# Nanobody substitutions against a VapC family toxin

The target was a bacterial VapC family toxin from a type II toxin-antitoxin system.

Target sequence: MRLLLDTHVYLWVRADSDRLPLRFREAIADPRNMKFISSLSTAEIAVKRAVGKLDFDGPMHRPLVELGFDELSFSHEHARVLDSLPLKHRDPFDRMLIAQAIAEGLTLVTVDAKFSQYDVSLLPSV

Starting nanobody (VHH), numbered sequentially along the chain: QLQLVESGGGLVQAGGSLRLSCTASGRVNTMGWFRQGPGKEREFVALIFKTLKITYYADSVKGRFTISRDNAKNTLYLQMNSLKSEDTAVYYCAAERVDEEGGGYTMYWGKGTRVTVSS

Computed backbone of the complex, before any changes:
Amino acid sequence: MRLLLDTHVYLWVRADSDRLPLRFREAIADPRNMKFISSLSTAEIAVKRAVGKLDFDGPMHRPLVELGFDELSFSHEHARVLDSLPLKHRDPFDRMLIAQAIAEGLTLVTVDAKFSQYDVSLLPSV
Amino acid sequence: QLQLVESGGGLVQAGGSLRLSCTASGRVNTMGWFRQGPGKEREFVALIFKTLKITYYADSVKGRFTISRDNAKNTLYLQMNSLKSEDTAVYYCAAERVDEEGGGYTMYWGKGTRVTVSS
């Protein structure tokens, strides 16, 4: 599988949280899977820090690159897919991640039920 | 409440070694070390994942410092070798927690332990 973490799952992995579902932990640990972290998640974290919603003071994505995660940048092609994406909810970072996953043929790793409203591949949490 | 208590700081000559310890009062997963030199902002030093068995170091300490942990003692260590005057700082133990539902993220900090490297 070619996996893309949403920002919430990214933070769980980064913090080594016990809240990370076992299925997600197993898929991320499986060396047969490619796993990606988006620059959109880095940007979302930066925005949340600026408004005081995150108290984070350390390396963001680099420790995960050392774990074998690949970096993924948001492109003009991804923006074109976003332009055609139905408005099912209001979170712009979620919608940009969904567009990126569609454009790149990635499976999203998320616990957010709102993502199921889109025509995008999702990893089952159970 | 999660409490982090550092120890092992002190005065050491350049080229020497020192071992810092941090004892946690409760269960912890990702932990790390940060430092703050005189008149400088706090900077990252090293982190260790418990479950993913990964260590990550700042470039300025890579090859000289080693992070480790003893699960039986609930203690984090920083072995510092080949110390330089620029390593002079207050060293802080840190642990990270993320709120699953609110997207909140909190770092827990120790009080710090002072390391002075004499030239």
């Amino acid at each position: 599988m070619r996996l893309l973490l949403d920002t919430h799952v990214y933070l769980w992995v980064r913090a080594d949280s016990d809240r990370l579902p076992l299925r997600f932990r197993e898929a991320i640990a499986d060396p047969r899977n490619m796993k990606f972290i988006s620059s959109l998640s880095t940007a979302e974290i930066a925005v949340k820090r600026a408004v005081g919603k995150l108290d984070f003071d350390g390396p963001m994505h680099r420790p995960l690159v050392e774990l074998g995660f690949d970096e993924l940048s948001f492109s003009h092609e991804h923006a074109r897919v976003l332009d055609s994406l139905p408005l099912k909810h209001r979170d712009p970072f979620d919608r940009m991640l969904i567009a990126q996953a569609i454009a790149e043929g990635l499976t999203l790793v998320t616990v957010d039920a709102k993502f199921s409203q889109y025509d995008v591949s999702l990893l089952p949490s159970v | 409440q999660l409490q982090l208590v550092e120890s092992g700081g002190g005065l050491v000559q350049a080229g020497g070694s020192l071992r810092l310890s941090c004892t946690a009062s409760g269960r912890v997963n990702t932990m790390g070390w940060f430092r703050q030199g005189p008149g400088k902002e706090r900077e990252f030093v090293a982190l260790i994942f418990k479950t993913l068995k990964i260590t990550y170091y700042a470039d300025s300490v890579k090859g000289r410092f080693t992070i480790s942990r003893d699960n039986a003692k609930n203690t984090l260590y920083l072995q510092m070798n080949s110390l330089k005057s620029e390593d002079t700082a207050v060293y802080y133990c840190a642990a990270e927690r993320v709120d699953e539902e609110g997207g909140g993220y909190t770092m827990y900090w120790g009080k710090g332990t002072r390391v002075t490297v004499s030239s």

All structures and binding outcomes described here are predictions, with no measured affinities behind them.

## The long CDR3 loop

Round 1 made p.Met107Trp in the binder, where the methionine lay against target Phe56 and Asp57. The variant was a far poorer predicted binder than the starting design. It could not be placed reliably on the target, so its contacts were unknown, but a rigid indole may not have fitted where a flexible methionine did.

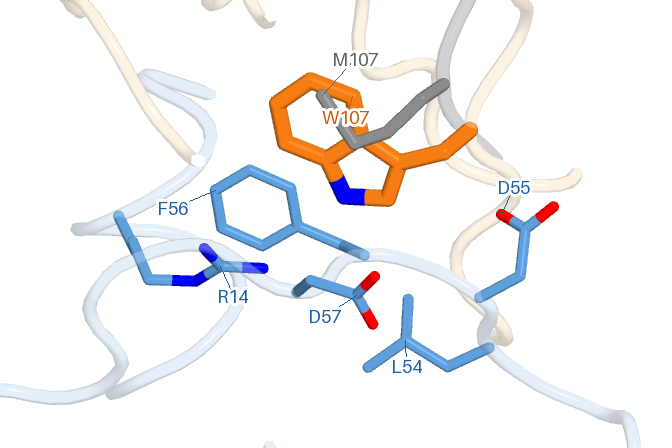
The p.Met107Trp site, with the old side chain in gray, the new one in orange and target residues, including Phe56 and Asp57, in blue. Each close-up shows one of several predicted models, with close polar atoms joined by dashes; a bond that most other predictions lack is treated as absent in the text.

Round 2 tried p.Glu100Asp, shortening a side chain that touched target Trp12 and formed a salt bridge with target Arg19. Predicted affinity was about the same, and Glu100 stayed. Aspartate lost Trp12 but kept the salt bridge and gained a backbone hydrogen bond to target His8, probably an even trade.

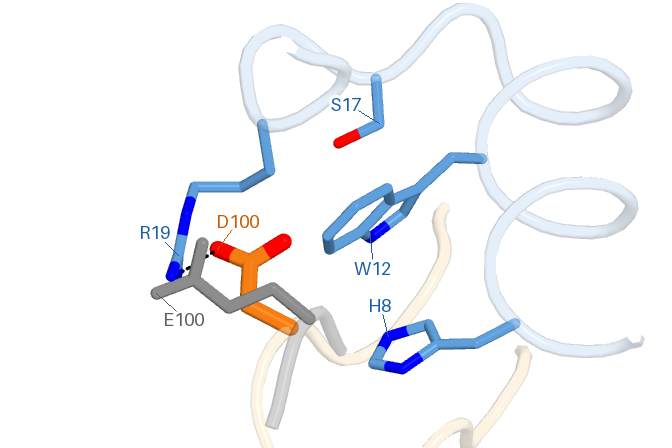
The p.Glu100Asp site with target His8, Trp12, Ser17 and Arg19.

## Around target Asp16 and Asp18

In round 3, p.Lys50Ala replaced a lysine whose backbone hydrogen-bonded to target Asp16. The predicted effect was neutral, and the substitution was not kept. Alanine made the same bond, suggesting that the main chain did the work here. Nearby, binder Thr30 gained a hydrogen bond to the Asp16 backbone, while binder Phe49 lost contact with target Leu67.

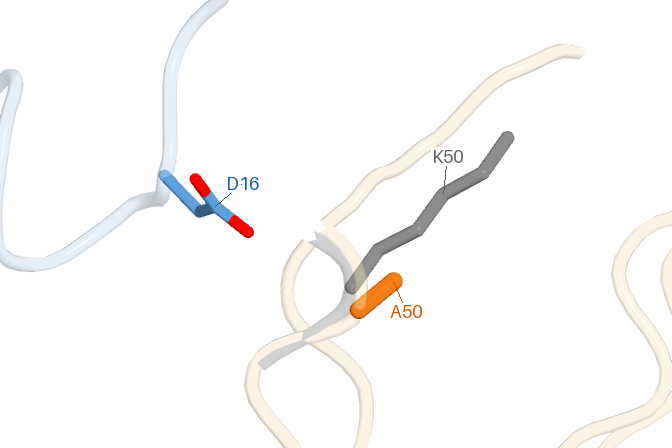
The p.Lys50Ala substitution beside target Asp16.

Round 4 introduced p.Arg27Gly at an arginine that formed a salt bridge with target Asp18. Predicted binding hardly changed, so the starting design stood. Glycine made no lasting contact with the target. The salt bridge therefore seemed to contribute little, as is common when water competes for both charges.

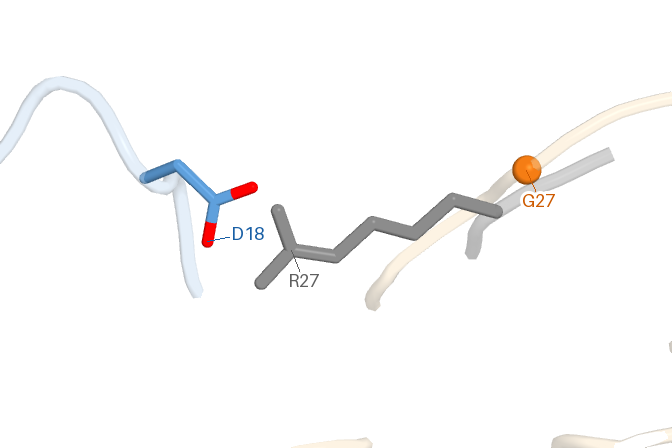
The p.Arg27Gly substitution beside target Asp18.

## The interface tyrosines

Round 5 tested p.Tyr56Phe on a binder ring that rested against target Pro59, Arg62, Pro63 and Glu66. The variant was a comparable predicted binder and was not carried forward. Phenylalanine touched the same residues, which implied that the hydroxyl added little to the packing of the ring.

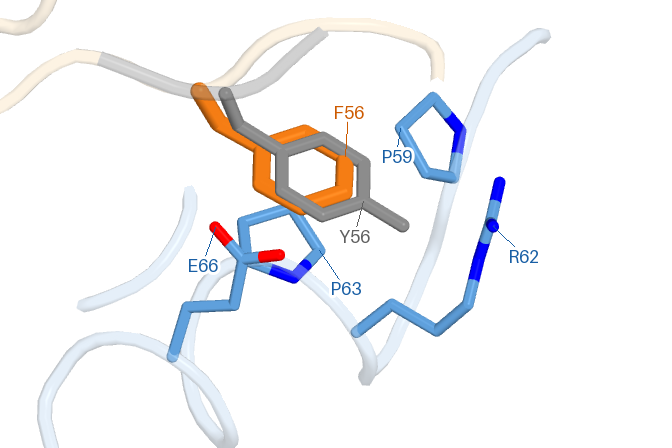
The p.Tyr56Phe site with target Pro59, Arg62, Pro63 and Glu66.

Round 6 made p.Tyr105Asn. This tyrosine sat among target Leu11, Ala15, Leu54 and Phe56, and its backbone hydrogen-bonded to that of target Asp55. Predicted affinity was far lower, and tyrosine was retained. No dependable bound arrangement emerged for the variant. A small polar amide was probably unable to cover this hydrophobic patch.

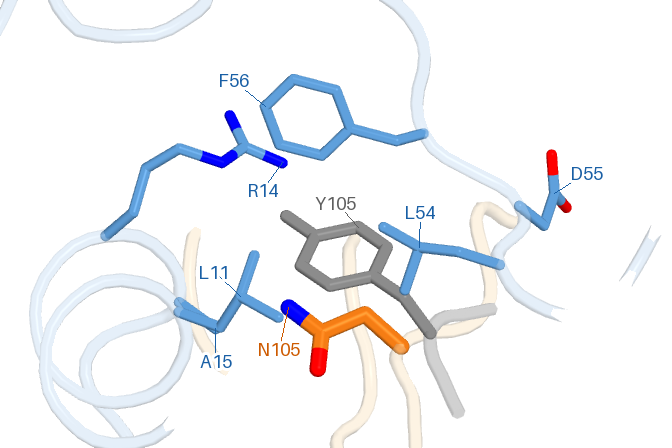
The p.Tyr105Asn site with target Leu11, Ala15, Leu54, Asp55 and Phe56.

## The target helix bearing Pro63 and Leu67

In round 7, p.Ile54Gly removed a binder side chain that leaned on target Leu67. The variant was predicted to bind much more tightly and became the best design so far, so later rounds carried Gly54. Glycine only grazed Leu67, but binder Leu52 now reached target Val13 and Asp16 and made a backbone hydrogen bond to the latter. Less bulk, or the backbone freedom of glycine, may have let this loop settle closer to the target.

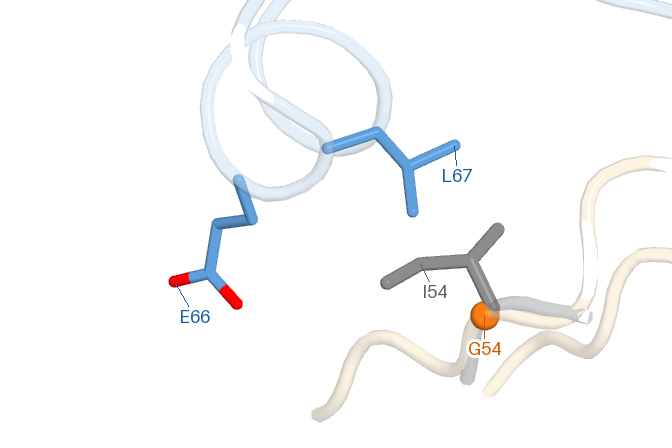
The p.Ile54Gly substitution beside target Glu66 and Leu67.

In round 8, p.Leu47Gly removed a side chain that, in the best design so far, touched target Pro63. The predicted effect was strongly negative, and Leu47 stayed. Glycine had no persistent target contact, and binder Tyr56 came away from target Arg62. New contacts elsewhere, including a salt bridge from binder Asp59 to Arg62, apparently could not offset the missing hydrophobic packing.

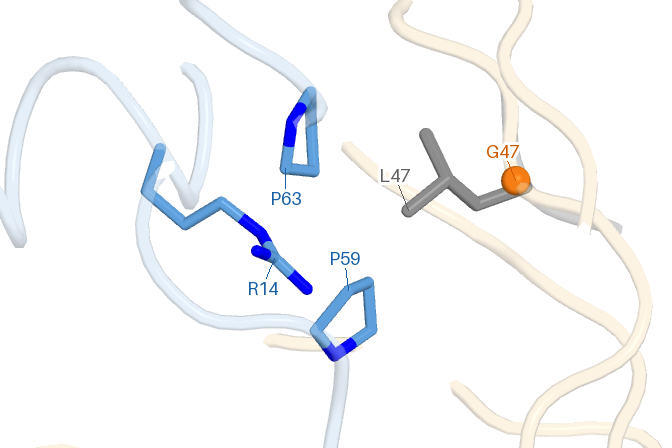
The p.Leu47Gly site with target Arg14, Pro59 and Pro63.

## The target segment from Val13 to Asp16

Round 9 tried p.Thr30Asp. The threonine lay against target Ala15 and hydrogen-bonded to the backbones of target Arg14 and Ala15, at the end of a helix. The substitution was predicted to diminish binding greatly and was dropped. Aspartate kept the Ala15 contact and formed a salt bridge with Arg14, but lost the hydrogen bonds and sat near the negative charge of target Asp16. Binder Leu52 also lost its hold on Asp16. Repulsion and the missing bonds probably outweighed the new charge pair.

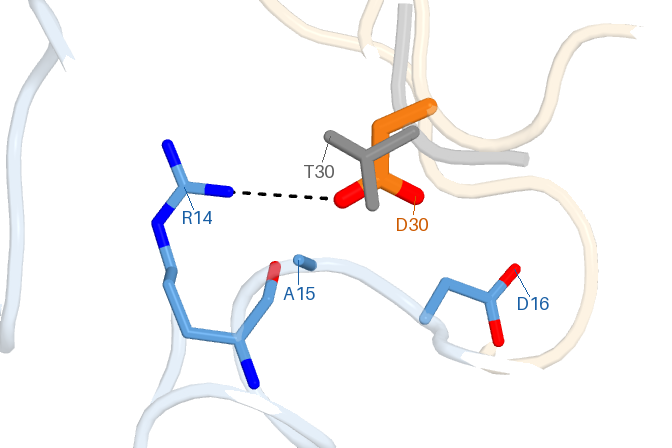
The p.Thr30Asp site with target Arg14, Ala15 and Asp16.

Round 10 repeated p.Lys50Ala, now alongside Gly54, with the lysine backbone still bonded to target Asp16. Predicted affinity was again essentially unchanged, and lysine remained. Alanine preserved the bond, supporting the view that this side chain contributed little.

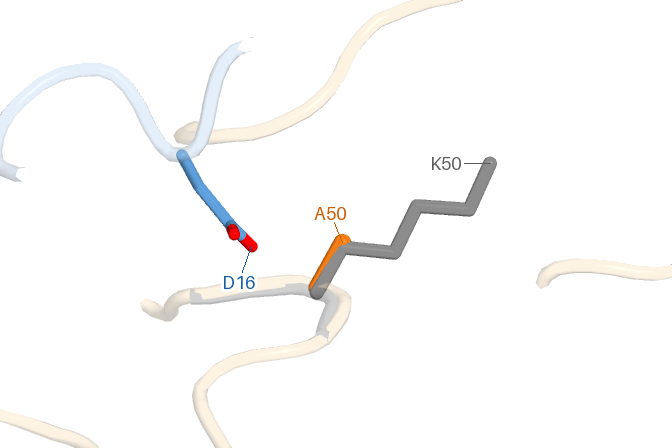
The p.Lys50Ala site with target Asp16.

Round 11 introduced p.Leu52Ile where leucine touched target Val13, Asp16 and Leu67. The variant was predicted to bind about as well as the best design so far and was not adopted. Isoleucine kept Asp16 and Leu67, along with the backbone hydrogen bond to Asp16, but no longer reached Val13. Binder Glu100 also lost a backbone hydrogen bond to target Arg19. A hydrophobic side chain of the same size seemed to do much the same job.

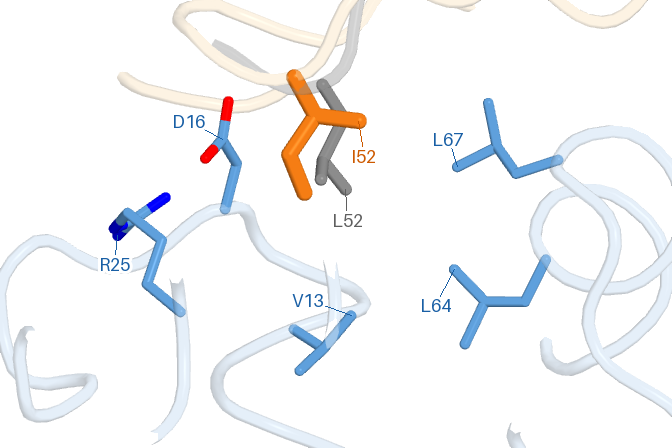
The p.Leu52Ile site with target Val13, Asp16, Arg25, Leu64 and Leu67.

## Beside target Asp55

Round 12 made p.Thr106Glu at a residue that only brushed target Asp55. The predicted effect was neutral, and threonine stayed. Glutamate remained just as peripheral, which may explain why its charge was tolerated near an aspartate. Binder Tyr105 exchanged its backbone hydrogen bond with Asp55 for simple contact, while binder Glu96 and Val98 picked up target Ala15 and Ser17, respectively.

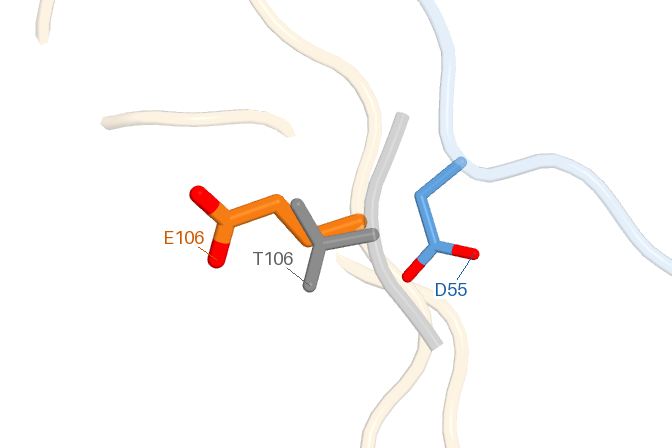
The p.Thr106Glu substitution beside target Asp55.

## The surfaces flanking target Asp16

Round 13 tested p.Leu52Phe on the leucine lying against target Val13, Asp16 and Leu67. The substitution was predicted to boost binding, and Phe52 joined Gly54 in the best design so far. The ring kept those contacts and the backbone hydrogen bond to Asp16, and extended to target Leu20, Arg25 and Ile28. Fuller coverage of this largely hydrophobic surface was the likely reason. Among other shifts, binder Thr51 met Arg25, and binder Phe49 left target Leu64 while gaining target Arg14 and Asp16.

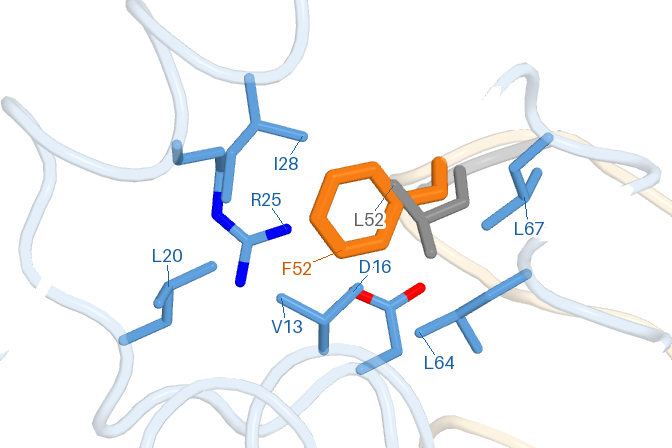
The p.Leu52Phe site with target Val13, Asp16, Leu20, Arg25, Ile28 and Leu67.

Round 14 tested p.Thr30Phe on the threonine hydrogen-bonded to the main chain of target Arg14 and Ala15. The variant was predicted to bind more weakly and was set aside. Phenylalanine touched both residues but made none of the hydrogen bonds, and binder Phe52 lost its packing and backbone bond with target Asp16. Together with the aspartate result, this suggested that the site suited a small, neutral hydrogen-bond donor.

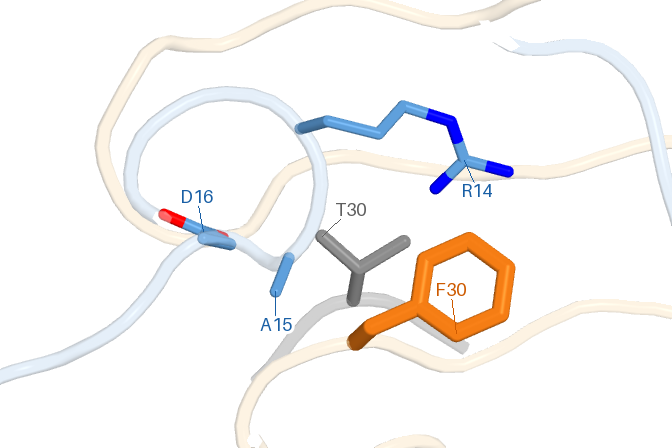
The p.Thr30Phe site with target Arg14, Ala15 and Asp16.

## The patch around target Leu11, Asp55 and Phe56

Round 15 made p.Tyr105Ile. The tyrosine now touched target Leu11, Arg14, Ala15, Leu54 and Phe56 and shared a backbone hydrogen bond with target Asp55. Predicted affinity held level, and tyrosine was kept. Isoleucine retained only Leu11, Ala15 and Phe56, while binder Glu96 also reached Phe56. Nonpolar cover of the patch seemed to matter more than the ring or the backbone bond.

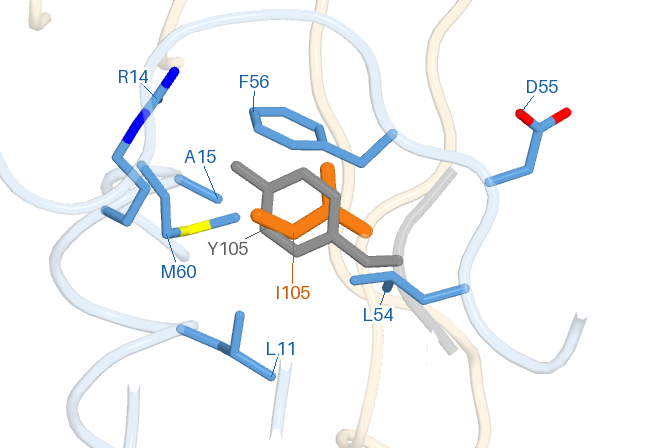
The p.Tyr105Ile site with target Leu11, Arg14, Ala15, Leu54, Asp55 and Phe56.

Round 16 tried p.Tyr105Leu at the same tyrosine on the same patch. The result was an equivalent predicted binder, which was not taken forward. Leucine touched just target Leu11 and Phe56, and binder Glu96 again met Phe56. That pointed to these target residues as the part of the patch most in need of a hydrophobic partner.

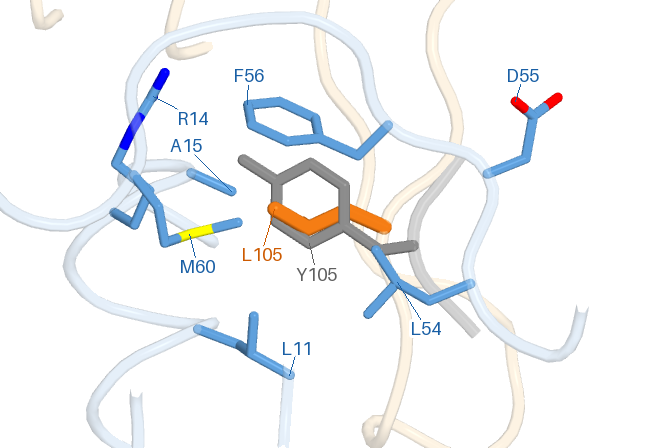
The p.Tyr105Leu site with target Leu11, Ala15, Leu54 and Phe56.

Round 17 introduced p.Tyr105Arg, again replacing the ring that covered target Leu11 and Phe56. The predicted effect was negative, so Tyr105 remained. Arginine left the patch and merely skimmed target Asp55, although binder Trp109 gained contact with target Asp57. Like asparagine, it was probably too polar for this surface.

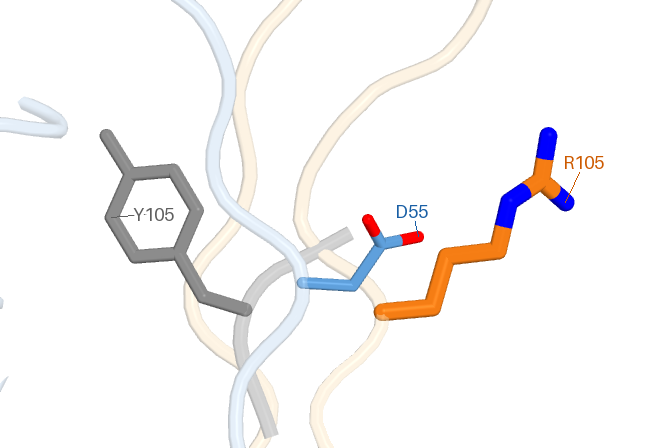
The p.Tyr105Arg site with target Asp55, the old binder overlaid on the new pose.

Round 18 made p.Thr106Ser at the threonine that lightly touched target Asp55. Predicted binding was about the same, and the substitution was not kept. Serine had the same marginal contact, and nearby packing shifted both ways: binder Met107 gained target Asp57, for example, while binder Glu100 lost target Arg19. As with glutamate, the identity of this side chain appeared to matter little.

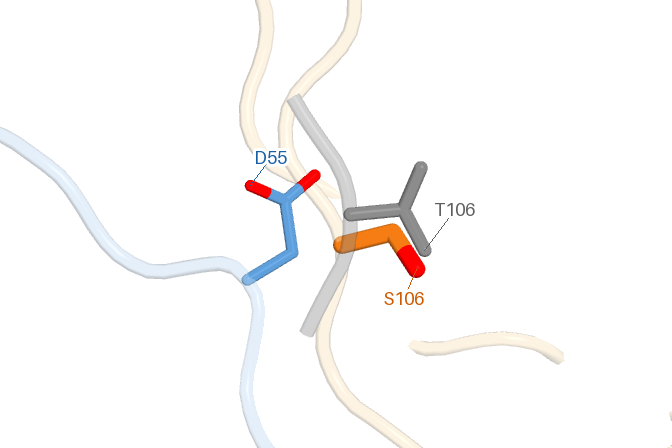
The p.Thr106Ser substitution beside target Asp55.

## The whole interface

The best design overall carried p.Ile54Gly and p.Leu52Phe. It was a far better predicted binder than the starting design, and its interface was modelled with confidence.

Final sequence: QLQLVESGGGLVQAGGSLRLSCTASGRVNTMGWFRQGPGKEREFVALIFKTFKGTYYADSVKGRFTISRDNAKNTLYLQMNSLKSEDTAVYYCAAERVDEEGGGYTMYWGKGTRVTVSS

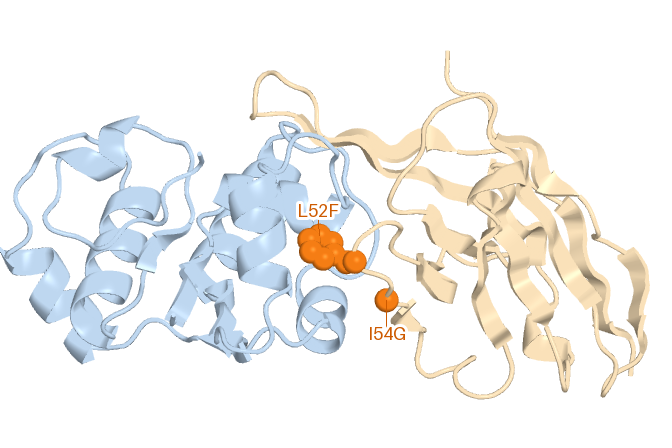
The final complex, with the target in pale blue, the binder in pale orange and the side chains that differ from the start as orange spheres.

The predictions favored a binder that combined hydrophobic packing with hydrogen bonds around target Arg14 to Asp16. At binder position 52, phenylalanine was preferred to the aliphatic residues tried, reaching target Leu20, Arg25 and Ile28, and at neighboring position 54 glycine was strongly preferred to isoleucine. Binder position 30 favored threonine bonded to the target backbone, with aspartate and phenylalanine both best avoided.

Binder position 105 called for a hydrophobic side chain over target Leu11 and Phe56. Tyrosine, isoleucine and leucine served about equally, whereas asparagine and arginine lowered predicted affinity. The predictions also favored keeping binder Leu47 against target Pro63 and binder Met107 against target Phe56, since stripping the former to glycine or enlarging the latter to tryptophan was very costly.

Binder positions 27, 50 and 106 tolerated the substitutions tried, while positions 56 and 100 accepted conservative changes that kept an aromatic ring and a negative charge, respectively. Overall, well-fitted nonpolar side chains and hydrogen bonds to the target backbone appeared to count for more in predicted binding than the salt bridges gained or lost.